# Side-chain replacements in a minibinder against an AmmeMemoRadiSam system radical SAM enzyme

This site on a bacterial AmmeMemoRadiSam system radical SAM enzyme mixes nonpolar side chains with charged groups and exposed backbone, much of it in loops. A binder has to cover the nonpolar surface while leaving the polar groups either paired or in water. The design here is a helical minibinder of 93 residues. All structures and binding effects are model predictions, and experiments might show otherwise.

Target sequence: MRHEAWLYEAYPDGRVRCHLCGHHCWISEGKEGVCRVRKNVGGSLYTLSYGQIISQHIDPIEKKPLYHFYPGTTAYSIATLGCNFRCRWCQNWQISQIEHGQRLVADREVTPEQIVAAAQYAGSRSIAYTYTEPTIFFEYAYDTARLAHTAGLANVYVTNGYMNEDMLSVFRPYLDAANVDLKAFRDKTYQRYVGARLQPVLDSLVRMKQLGIWLEVTTLVIPGLNDDPGELRDVATFVARELGPDTPWHISRFFPTYQTTDWPSTPVKTLQQAREIGLEEGLHYVYVGNVLEPGSNDTACPNCGRTLIRRYGYAVSVDGIQEGCCVDCGTIVAGVGMTAGSGRN

Starting binder, the first lead: MKFNFRKLSEEEMEKILDEFERVAKNFESFGVVLILQDYFFIFLLIVFKLSGIKPPSEDAERLYEELLKFFKERGKSPTDREGYRQFLKKYFS

Here is the predicted structure of the unmutated complex.
Amino acid sequence: MRHEAWLYEAYPDGRVRCHLCGHHCWISEGKEGVCRVRKNVGGSLYTLSYGQIISQHIDPIEKKPLYHFYPGTTAYSIATLGCNFRCRWCQNWQISQIEHGQRLVADREVTPEQIVAAAQYAGSRSIAYTYTEPTIFFEYAYDTARLAHTAGLANVYVTNGYMNEDMLSVFRPYLDAANVDLKAFRDKTYQRYVGARLQPVLDSLVRMKQLGIWLEVTTLVIPGLNDDPGELRDVATFVARELGPDTPWHISRFFPTYQTTDWPSTPVKTLQQAREIGLEEGLHYVYVGNVLEPGSNDTACPNCGRTLIRRYGYAVSVDGIQEGCCVDCGTIVAGVGMTAGSGRN
Amino acid sequence: MKFNFRKLSEEEMEKILDEFERVAKNFESFGVVLILQDYFFIFLLIVFKLSGIKPPSEDAERLYEELLKFFKERGKSPTDREGYRQFLKKYFS
Repeated sequence: MRHEAWLYEAYPDGRVRCHLCGHHCWISEGKEGVCRVRKNVGGSLYTLSYGQIISQHIDPIEKKPLYHFYPGTTAYSIATLGCNFRCRWCQNWQISQIEHGQRLVADREVTPEQIVAAAQYAGSRSIAYTYTEPTIFFEYAYDTARLAHTAGLANVYVTNGYMNEDMLSVFRPYLDAANVDLKAFRDKTYQRYVGARLQPVLDSLVRMKQLGIWLEVTTLVIPGLNDDPGELRDVATFVARELGPDTPWHISRFFPTYQTTDWPSTPVKTLQQAREIGLEEGLHYVYVGNVLEPGSNDTACPNCGRTLIRRYGYAVSVDGIQEGCCVDCGTIVAGVGMTAGSGRN
Repeated sequence: MKFNFRKLSEEEMEKILDEFERVAKNFESFGVVLILQDYFFIFLLIVFKLSGIKPPSEDAERLYEELLKFFKERGKSPTDREGYRQFLKKYFS
């Protein structure tokens, strides 16, 4: 089925200008945008990815990561092909970094109704738009999210955050939470290694916060690229001051992949230093992936220190929260659905 | 590779294996499919929690790499209880 894209302008000379994401591509007849899935056909912009679902999985919500969003529940996770970034270290590069003429397209269109039904059948609390970049499959995500909302399911994005403000305004009624990658705090790093700009990501983070979307931020710490303590402090300061000290910050470990197979993995010591920096800058919740220290990623009450959620990787026990508050001191625990859980894990 | 971990009793090993199997079956019952790296990470967290062993971060990481190698060389499923028992006996006996 042909699906006309949203959020673009058509011009008399046959070009279109896409306004979905921060690239604002000019697209000539027969050509695609940076994302390779939005194509000018006859002076109109079409999305090539609508219903072209190449991945469906039942994931723990913690795998997104979203630690402060219905902990212990699952998210029905979906993706289509393509991305608007060109990260040299992309962990999902086979489906995100498609080339002109590449054929990794599903044989049949999966409808939004089928996704919602599958999520309900799986018993998931939410649908996650993830693995590749959900911004570029916005029309499909919007239609799916609207139906999911009507069905009582939450909608979450796992995204690079490179979004137009108008897209966020249109999507806001149906977008409940996001994990957003803040990949670096230097614009030249974004330009050189990501193929994008820093400021639009920062603007999107602030805008999502203003719109009341629950945010958690992830920074992949890559040796020699963004692991400078001063840069990590700038990230932590931004999150604490612009998004608020209750915004969880996830520090993720780099593993060599894609165009960076000769780069070293992140030392655990570097990850622990980043956590310390986050706490020093006033963040209440800082988490480190791939740390083999039991209890180090537990959620603690920021007021009294009571363990609220015990974590074994993605397995969680919500023992210290009652009606959204710490059971010992009554402090409101930041998040959505922060309840003593009959969650599946 | 050689590590300086204390010995675990047979009772301790069985408790570790029981807890890991419970966690793995719980994910399976909800249709969650984790990659083998996630299972191994969870397994080692359970080992360290129930044993009280607190290794330096480098030793924990090296043990994780040995666990990956151990299972890949033997072609074992990341939910194979006997594979984990053999691993515990190799590194904690």

Variant 1. With serine in place of Gly31 and histidine in place of Leu45, the binder is predicted to bind far worse than the start. Leu45, in the binder's second helix, lies against target Leu292, Glu293, Pro294 and Tyr312, while the binder's loop residue Gly31 only grazes target Ile58. The variant has no reliable modelled placement, so its contacts cannot be read. A polar ring on a largely nonpolar patch is a plausible cause, but the serine may contribute too.

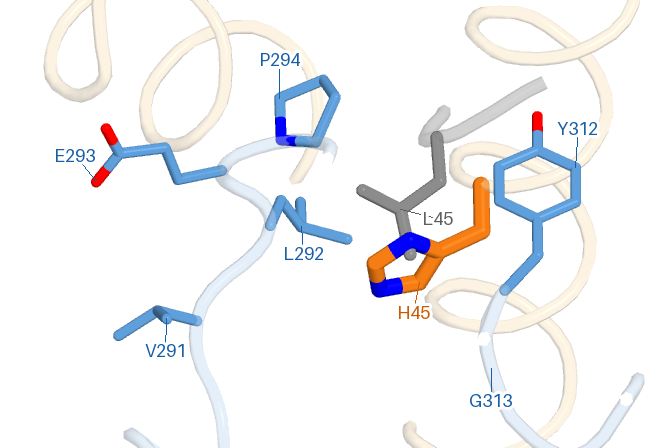
Histidine in place of binder Leu45 near target Leu292, Pro294 and Tyr312, with the old side chain gray, the new one orange and target residues blue. Here and below, any dashes link polar atoms that lie close in one sampled model; only those that persist from model to model count as bonds in the text.

Variant 2. Aspartate in place of Phe30, in the first helix, outperforms the start in silico. The phenylalanine rests against target Arg344, whereas the aspartate meets target Thr74. A polar side chain may suit these polar neighbors better than an aromatic ring does. This variant becomes the current lead.

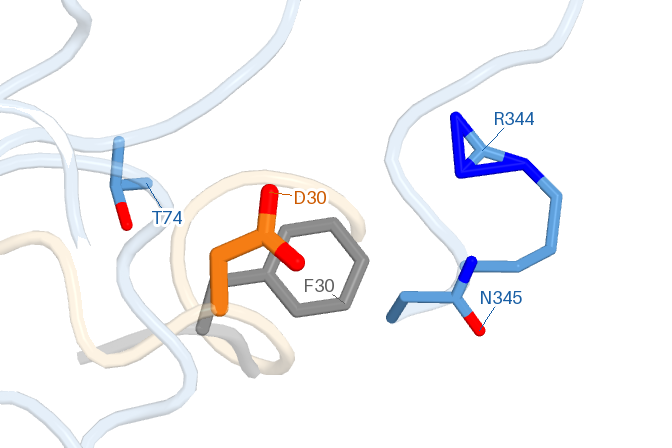
Aspartate in place of binder Phe30, with target Thr74, Arg344 and Asn345.

Variant 3. Valine in place of Phe41, in the second helix, leaves predicted binding about the same. The ring spans target Asn290, Val291 and Leu292, but valine reaches only Leu292, and binder Ile42 loses touch with target Tyr312. The remaining leucine contact may be the part that counts. The current lead stays.

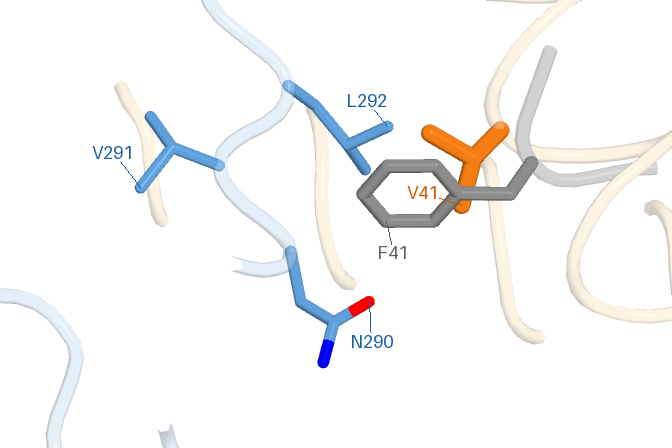
Valine in place of binder Phe41, with target Asn290, Val291 and Leu292.

Variant 4. Isoleucine in place of Phe41, together with methionine in place of Ser57, performs on a par with the current lead in silico. The isoleucine keeps target Asn290 and Leu292 but gives up Val291. In the third helix, methionine retains serine's contact with target Val268 and extends to Leu292 and Glu293. The two effects may be small or may cancel, and neither replacement is kept.

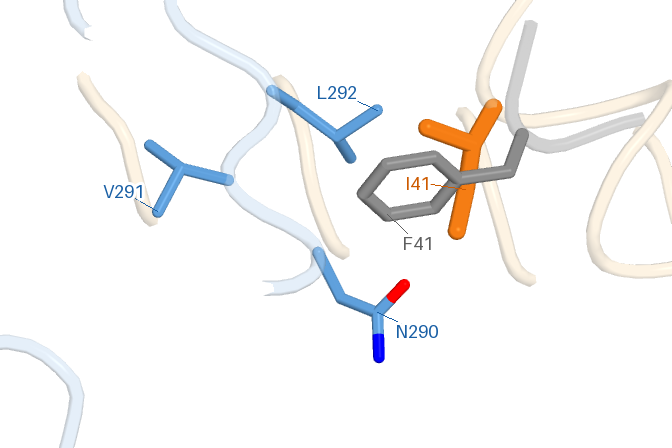
Isoleucine in place of binder Phe41, with target Asn290, Val291 and Leu292.

Variant 5. Methionine in place of Ala60, in the third helix, is predicted to bind worse. It adds target Pro294 to alanine's contact with Leu292, but binder Leu34, Ile42 and Lys49 lose their respective contacts with target Pro60, Tyr312 and Pro294. The longer side chain probably acts as a wedge, loosening the fit elsewhere.

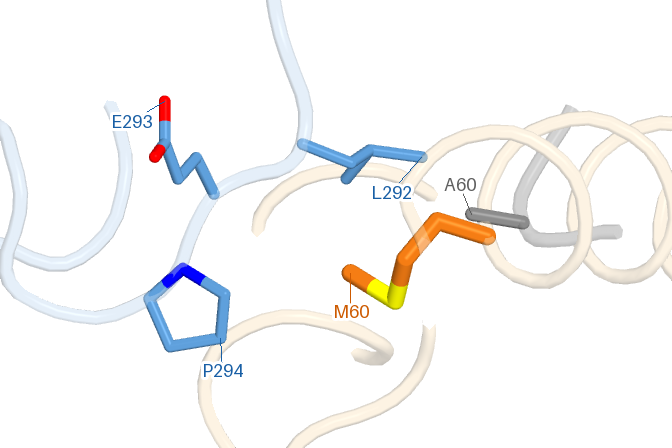
Methionine in place of binder Ala60, with target Leu292, Glu293 and Pro294.

Variant 6. Lysine in place of Asp30 and aspartate in place of Glu61 give a design predicted to bind better. Lysine maintains the contact with target Thr74 and adds a hydrogen bond to the backbone of target Gly72, a natural role for an amine on a long, flexible arm. In the third helix, the shorter acid preserves the salt bridge to target Arg253. Neither replacement can be credited alone, and both enter the current lead.

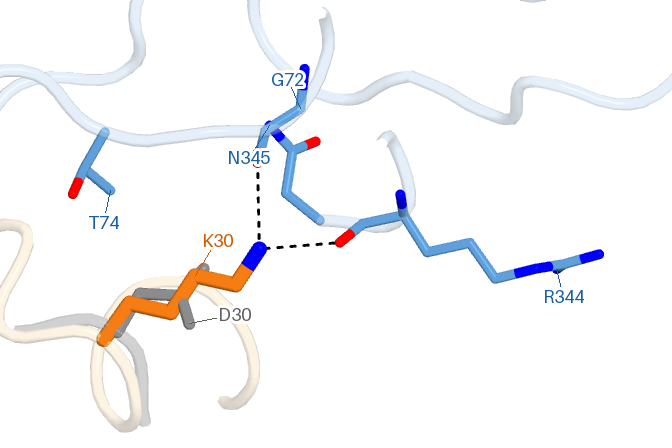
Lysine in place of binder Asp30, with target Gly72, Thr74, Arg344 and Asn345.

Variant 7. Valine in place of Leu45 underperforms the current lead in silico. It still touches target Leu292 and Tyr312 but falls short of Glu293 and Pro294. Elsewhere, binder Lys30 gains a hydrogen bond to target Asn345, and binder Lys49 gains a salt bridge to target Asp298 and a hydrogen bond to the backbone of target Arg311. These polar links, which must compete with water, apparently do not repay the lost packing.

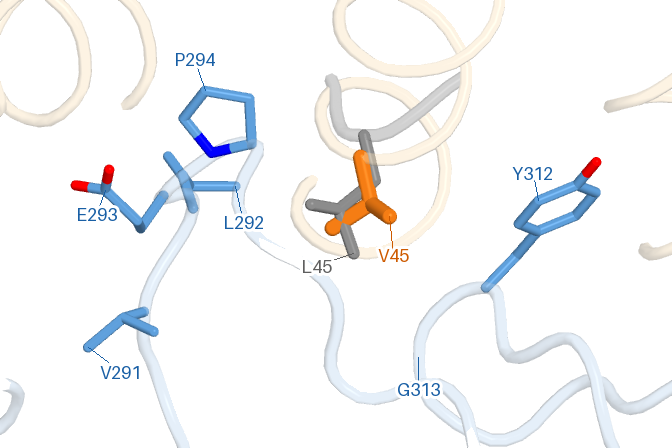
Valine in place of binder Leu45, with target Leu292, Glu293, Pro294 and Tyr312.

Variant 8. With isoleucine in place of Val23 and leucine in place of Phe27, both in the first helix, predicted binding is worse. Isoleucine adds target Tyr312 to valine's contact with Ala315. The phenylalanine covers target Pro60, Tyr314, Ala315 and Asn345, of which leucine keeps only Tyr314. Binder Leu34 also parts from target Pro60, and binder Leu45 from target Tyr312. Loss of the broad ring is the likelier cause, though it is not tested alone.

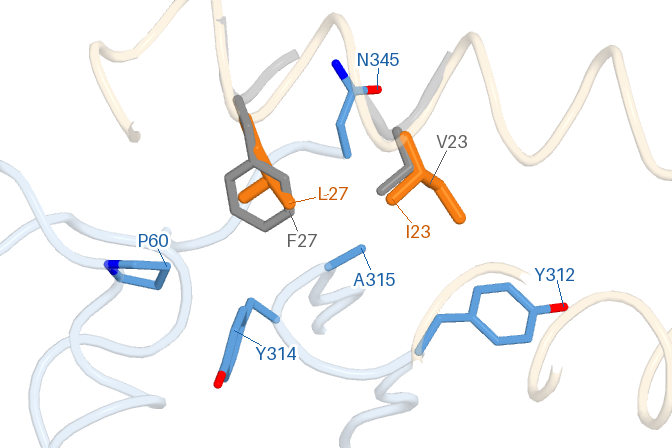
Leucine in place of binder Phe27 and isoleucine in place of binder Val23, with target Pro60, Tyr312, Tyr314 and Ala315.

Variant 9. Tyrosine in place of Val32, in the loop between the first two helices, underperforms by a wide margin in silico. Valine sits against target Ile58 and Pro60, whereas tyrosine leaves Ile58 and lies on Pro60 and Thr74. Binder Phe27 and Leu34 both lose target Pro60, and binder Lys30 stops packing against target Thr74. The large ring seems to crowd out its own neighbors.

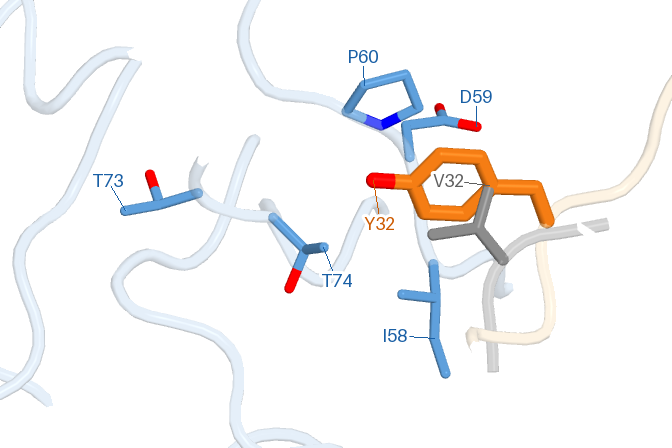
Tyrosine in place of binder Val32, with target Ile58, Pro60 and Thr74.

Variant 10. Histidine in place of Phe48, in the second helix, is predicted to bind far worse. Either ring contacts target Pro294, and the only loss is between binder Glu19 and target Tyr312, so the contacts do not explain the size of the drop. Histidine may be a poorer partner for proline because it is smaller and costs more to remove from water.

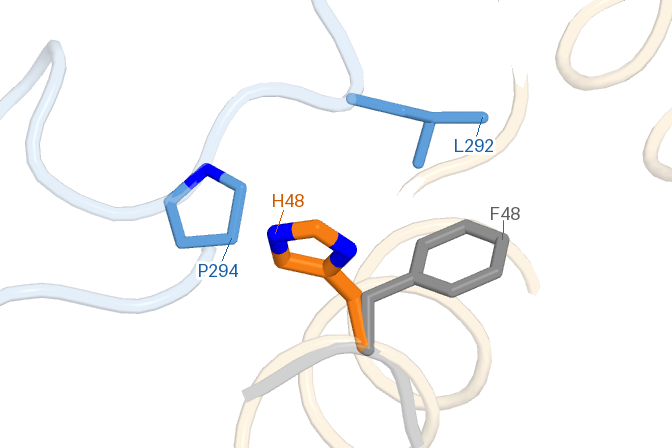
Histidine in place of binder Phe48, with target Leu292 and Pro294.

Variant 11. Combining aspartate in place of Asn26 with tyrosine in place of Leu45 makes predicted binding much worse. In the first helix, asparagine touches target Asn345, while aspartate finds no lasting partner. Tyrosine keeps target Leu292 and Tyr312, adds Gly313 and hydrogen-bonds to the Val291 backbone, but abandons Glu293 and Pro294. Binder Glu19 also loses target Tyr312. The ring may fit leucine's space poorly, although either replacement could be responsible.

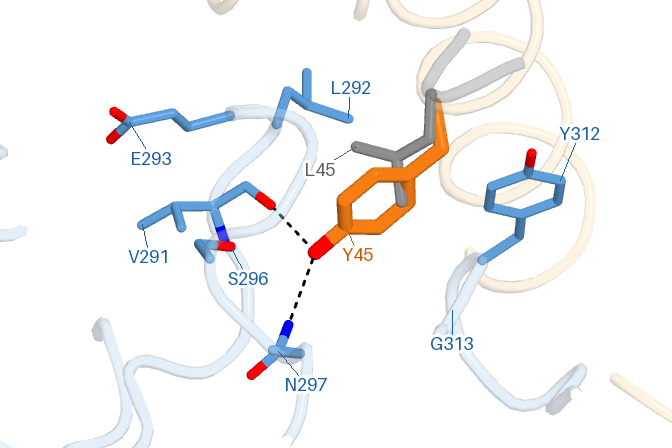
Tyrosine in place of binder Leu45, with target Val291, Leu292, Tyr312 and Gly313.

Variant 12. Tryptophan in place of both Asp38 and Leu45, in the second helix, underperforms severely in silico. Binder Trp38 still packs against target Tyr314, now hydrogen-bonds to it and reaches target Asn290, but the salt bridge to target Lys63 is gone. Binder Trp45 trades target Glu293 and Pro294 for Gly313 and Val291, hydrogen-bonding to the latter's backbone. Binder Phe41 swaps target Val291 for Phe255, while binder Leu34 and Lys49 lose target Pro60 and Pro294, respectively. Excess bulk and the missing charge pair are both plausible causes.

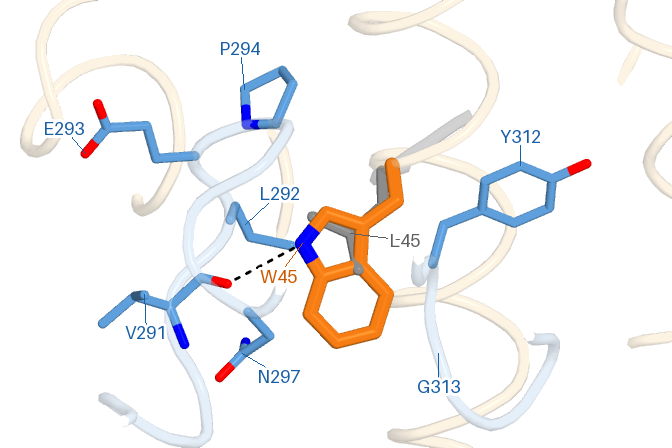
Tryptophan in place of binder Leu45, with target Val291, Leu292, Pro294, Tyr312 and Gly313.

Variant 13. Isoleucine in place of Val23, now with glycine in place of Ala60, is predicted to bind about as well as the current lead. Isoleucine again adds target Tyr312 to Ala315, while glycine retains only a trace of alanine's contact with target Leu292. Unless the effects cancel, both are tolerated, which supports suspecting the Phe27 replacement in variant 8. Neither is carried forward.

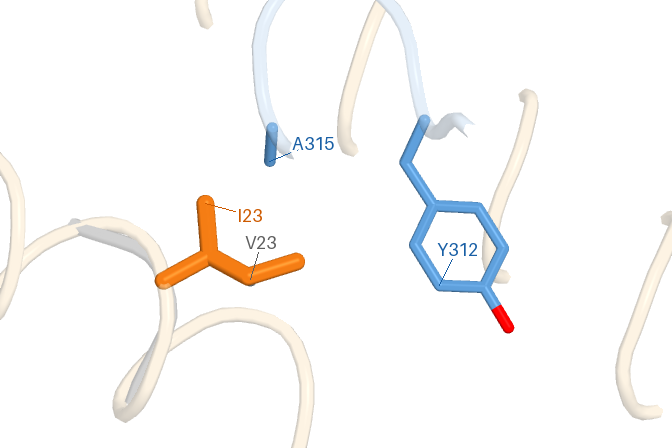
Isoleucine in place of binder Val23, with target Tyr312 and Ala315.

Variant 14. A design with glutamate in place of Asn26 and arginine in place of Asp61 underperforms in silico. Glutamate loses asparagine's contact with target Asn345 and forms no stable substitute. Arginine lies against target Phe255, and the salt bridge to target Arg253 disappears. Reversing that charge is a likely cost, though the glutamate may share the blame.

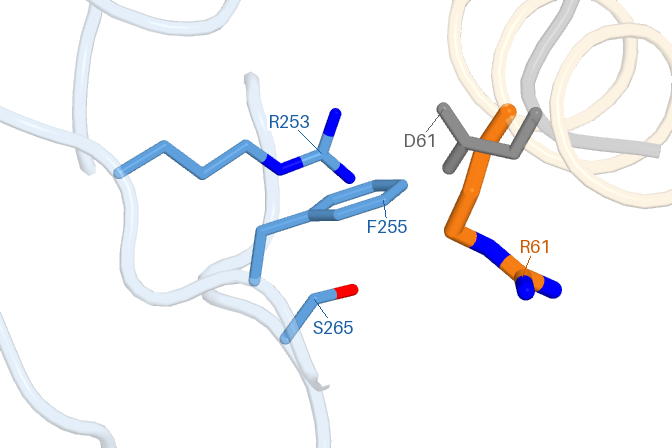
Arginine in place of binder Asp61, with target Arg253, Phe255 and Ser265.

Variant 15. With proline in place of Ile35 and alanine in place of Lys49, the binder is predicted to bind better. In the second helix, alanine keeps lysine's contacts with target Pro294 and Tyr312 while removing a positive charge near target Arg310. In the loop, proline brushes target Lys63, where isoleucine has no persistent contact. Less repulsion, a stiffer loop or both could explain the gain, and both replacements join the current lead.

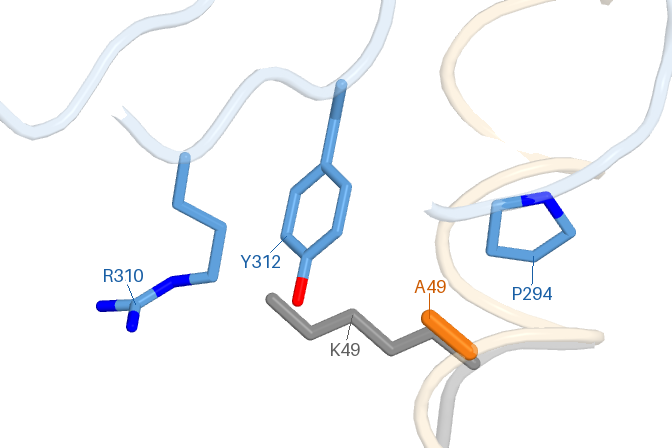
Alanine in place of binder Lys49, with target Pro294, Arg310 and Tyr312.

Variant 16. Tryptophan in place of Leu50, in the second helix, makes no clear difference to predicted binding. Both side chains only skim target Tyr312, which suggests that the extra bulk stays outside the interface. Leucine is retained.

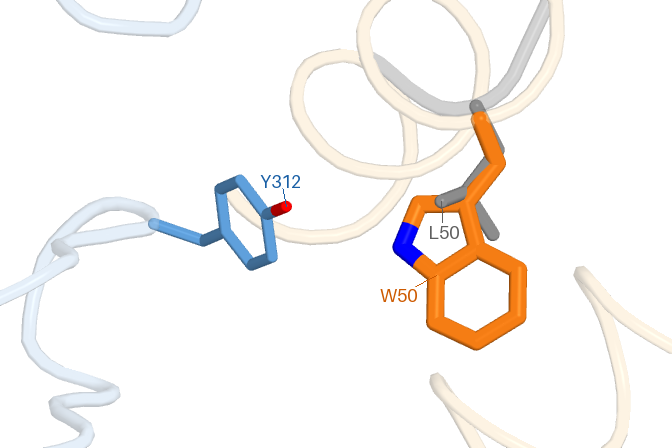
Tryptophan in place of binder Leu50, with target Tyr312.

The best design overall is variant 15, which is predicted to bind far better than the start and has a confidently modelled interface. It carries lysine in place of Phe30, proline in place of Ile35, alanine in place of Lys49 and aspartate in place of Glu61.

Final binder: MKFNFRKLSEEEMEKILDEFERVAKNFESKGVVLPLQDYFFIFLLIVFALSGIKPPSEDADRLYEELLKFFKERGKSPTDREGYRQFLKKYFS

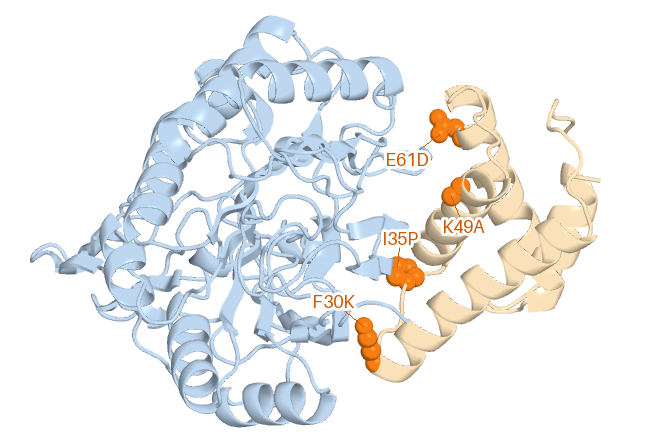
The whole final complex, with the target pale blue, the binder pale orange and the side chains that differ from the start as orange spheres.

The predictions favor closely fitted nonpolar side chains on two target patches. Around target Leu292, Pro294 and Tyr312, they favor leucine at binder position 45 and phenylalanine at 48, with a small residue at 60 and room for smaller branched side chains at 41. Around target Ile58, Pro60 and Tyr314, they favor a compact valine at binder position 32 and probably phenylalanine at 27, with binder Leu34 alongside.

The charge preferences rest mostly on paired replacements and are less certain. They point to acids at binder positions 38 and 61, facing target Lys63 and Arg253, and to a small neutral residue at binder position 49, near target Arg310, which is tested only alongside proline at 35. Binder position 30 appears to prefer a polar side chain, with lysine able to reach the target backbone. The predictions argue against added bulk at binder positions 32 and 60, histidine at 48, and either a shorter side chain or a ring at 45. In these models, new hydrogen bonds do not rescue a design that gives up the central packing.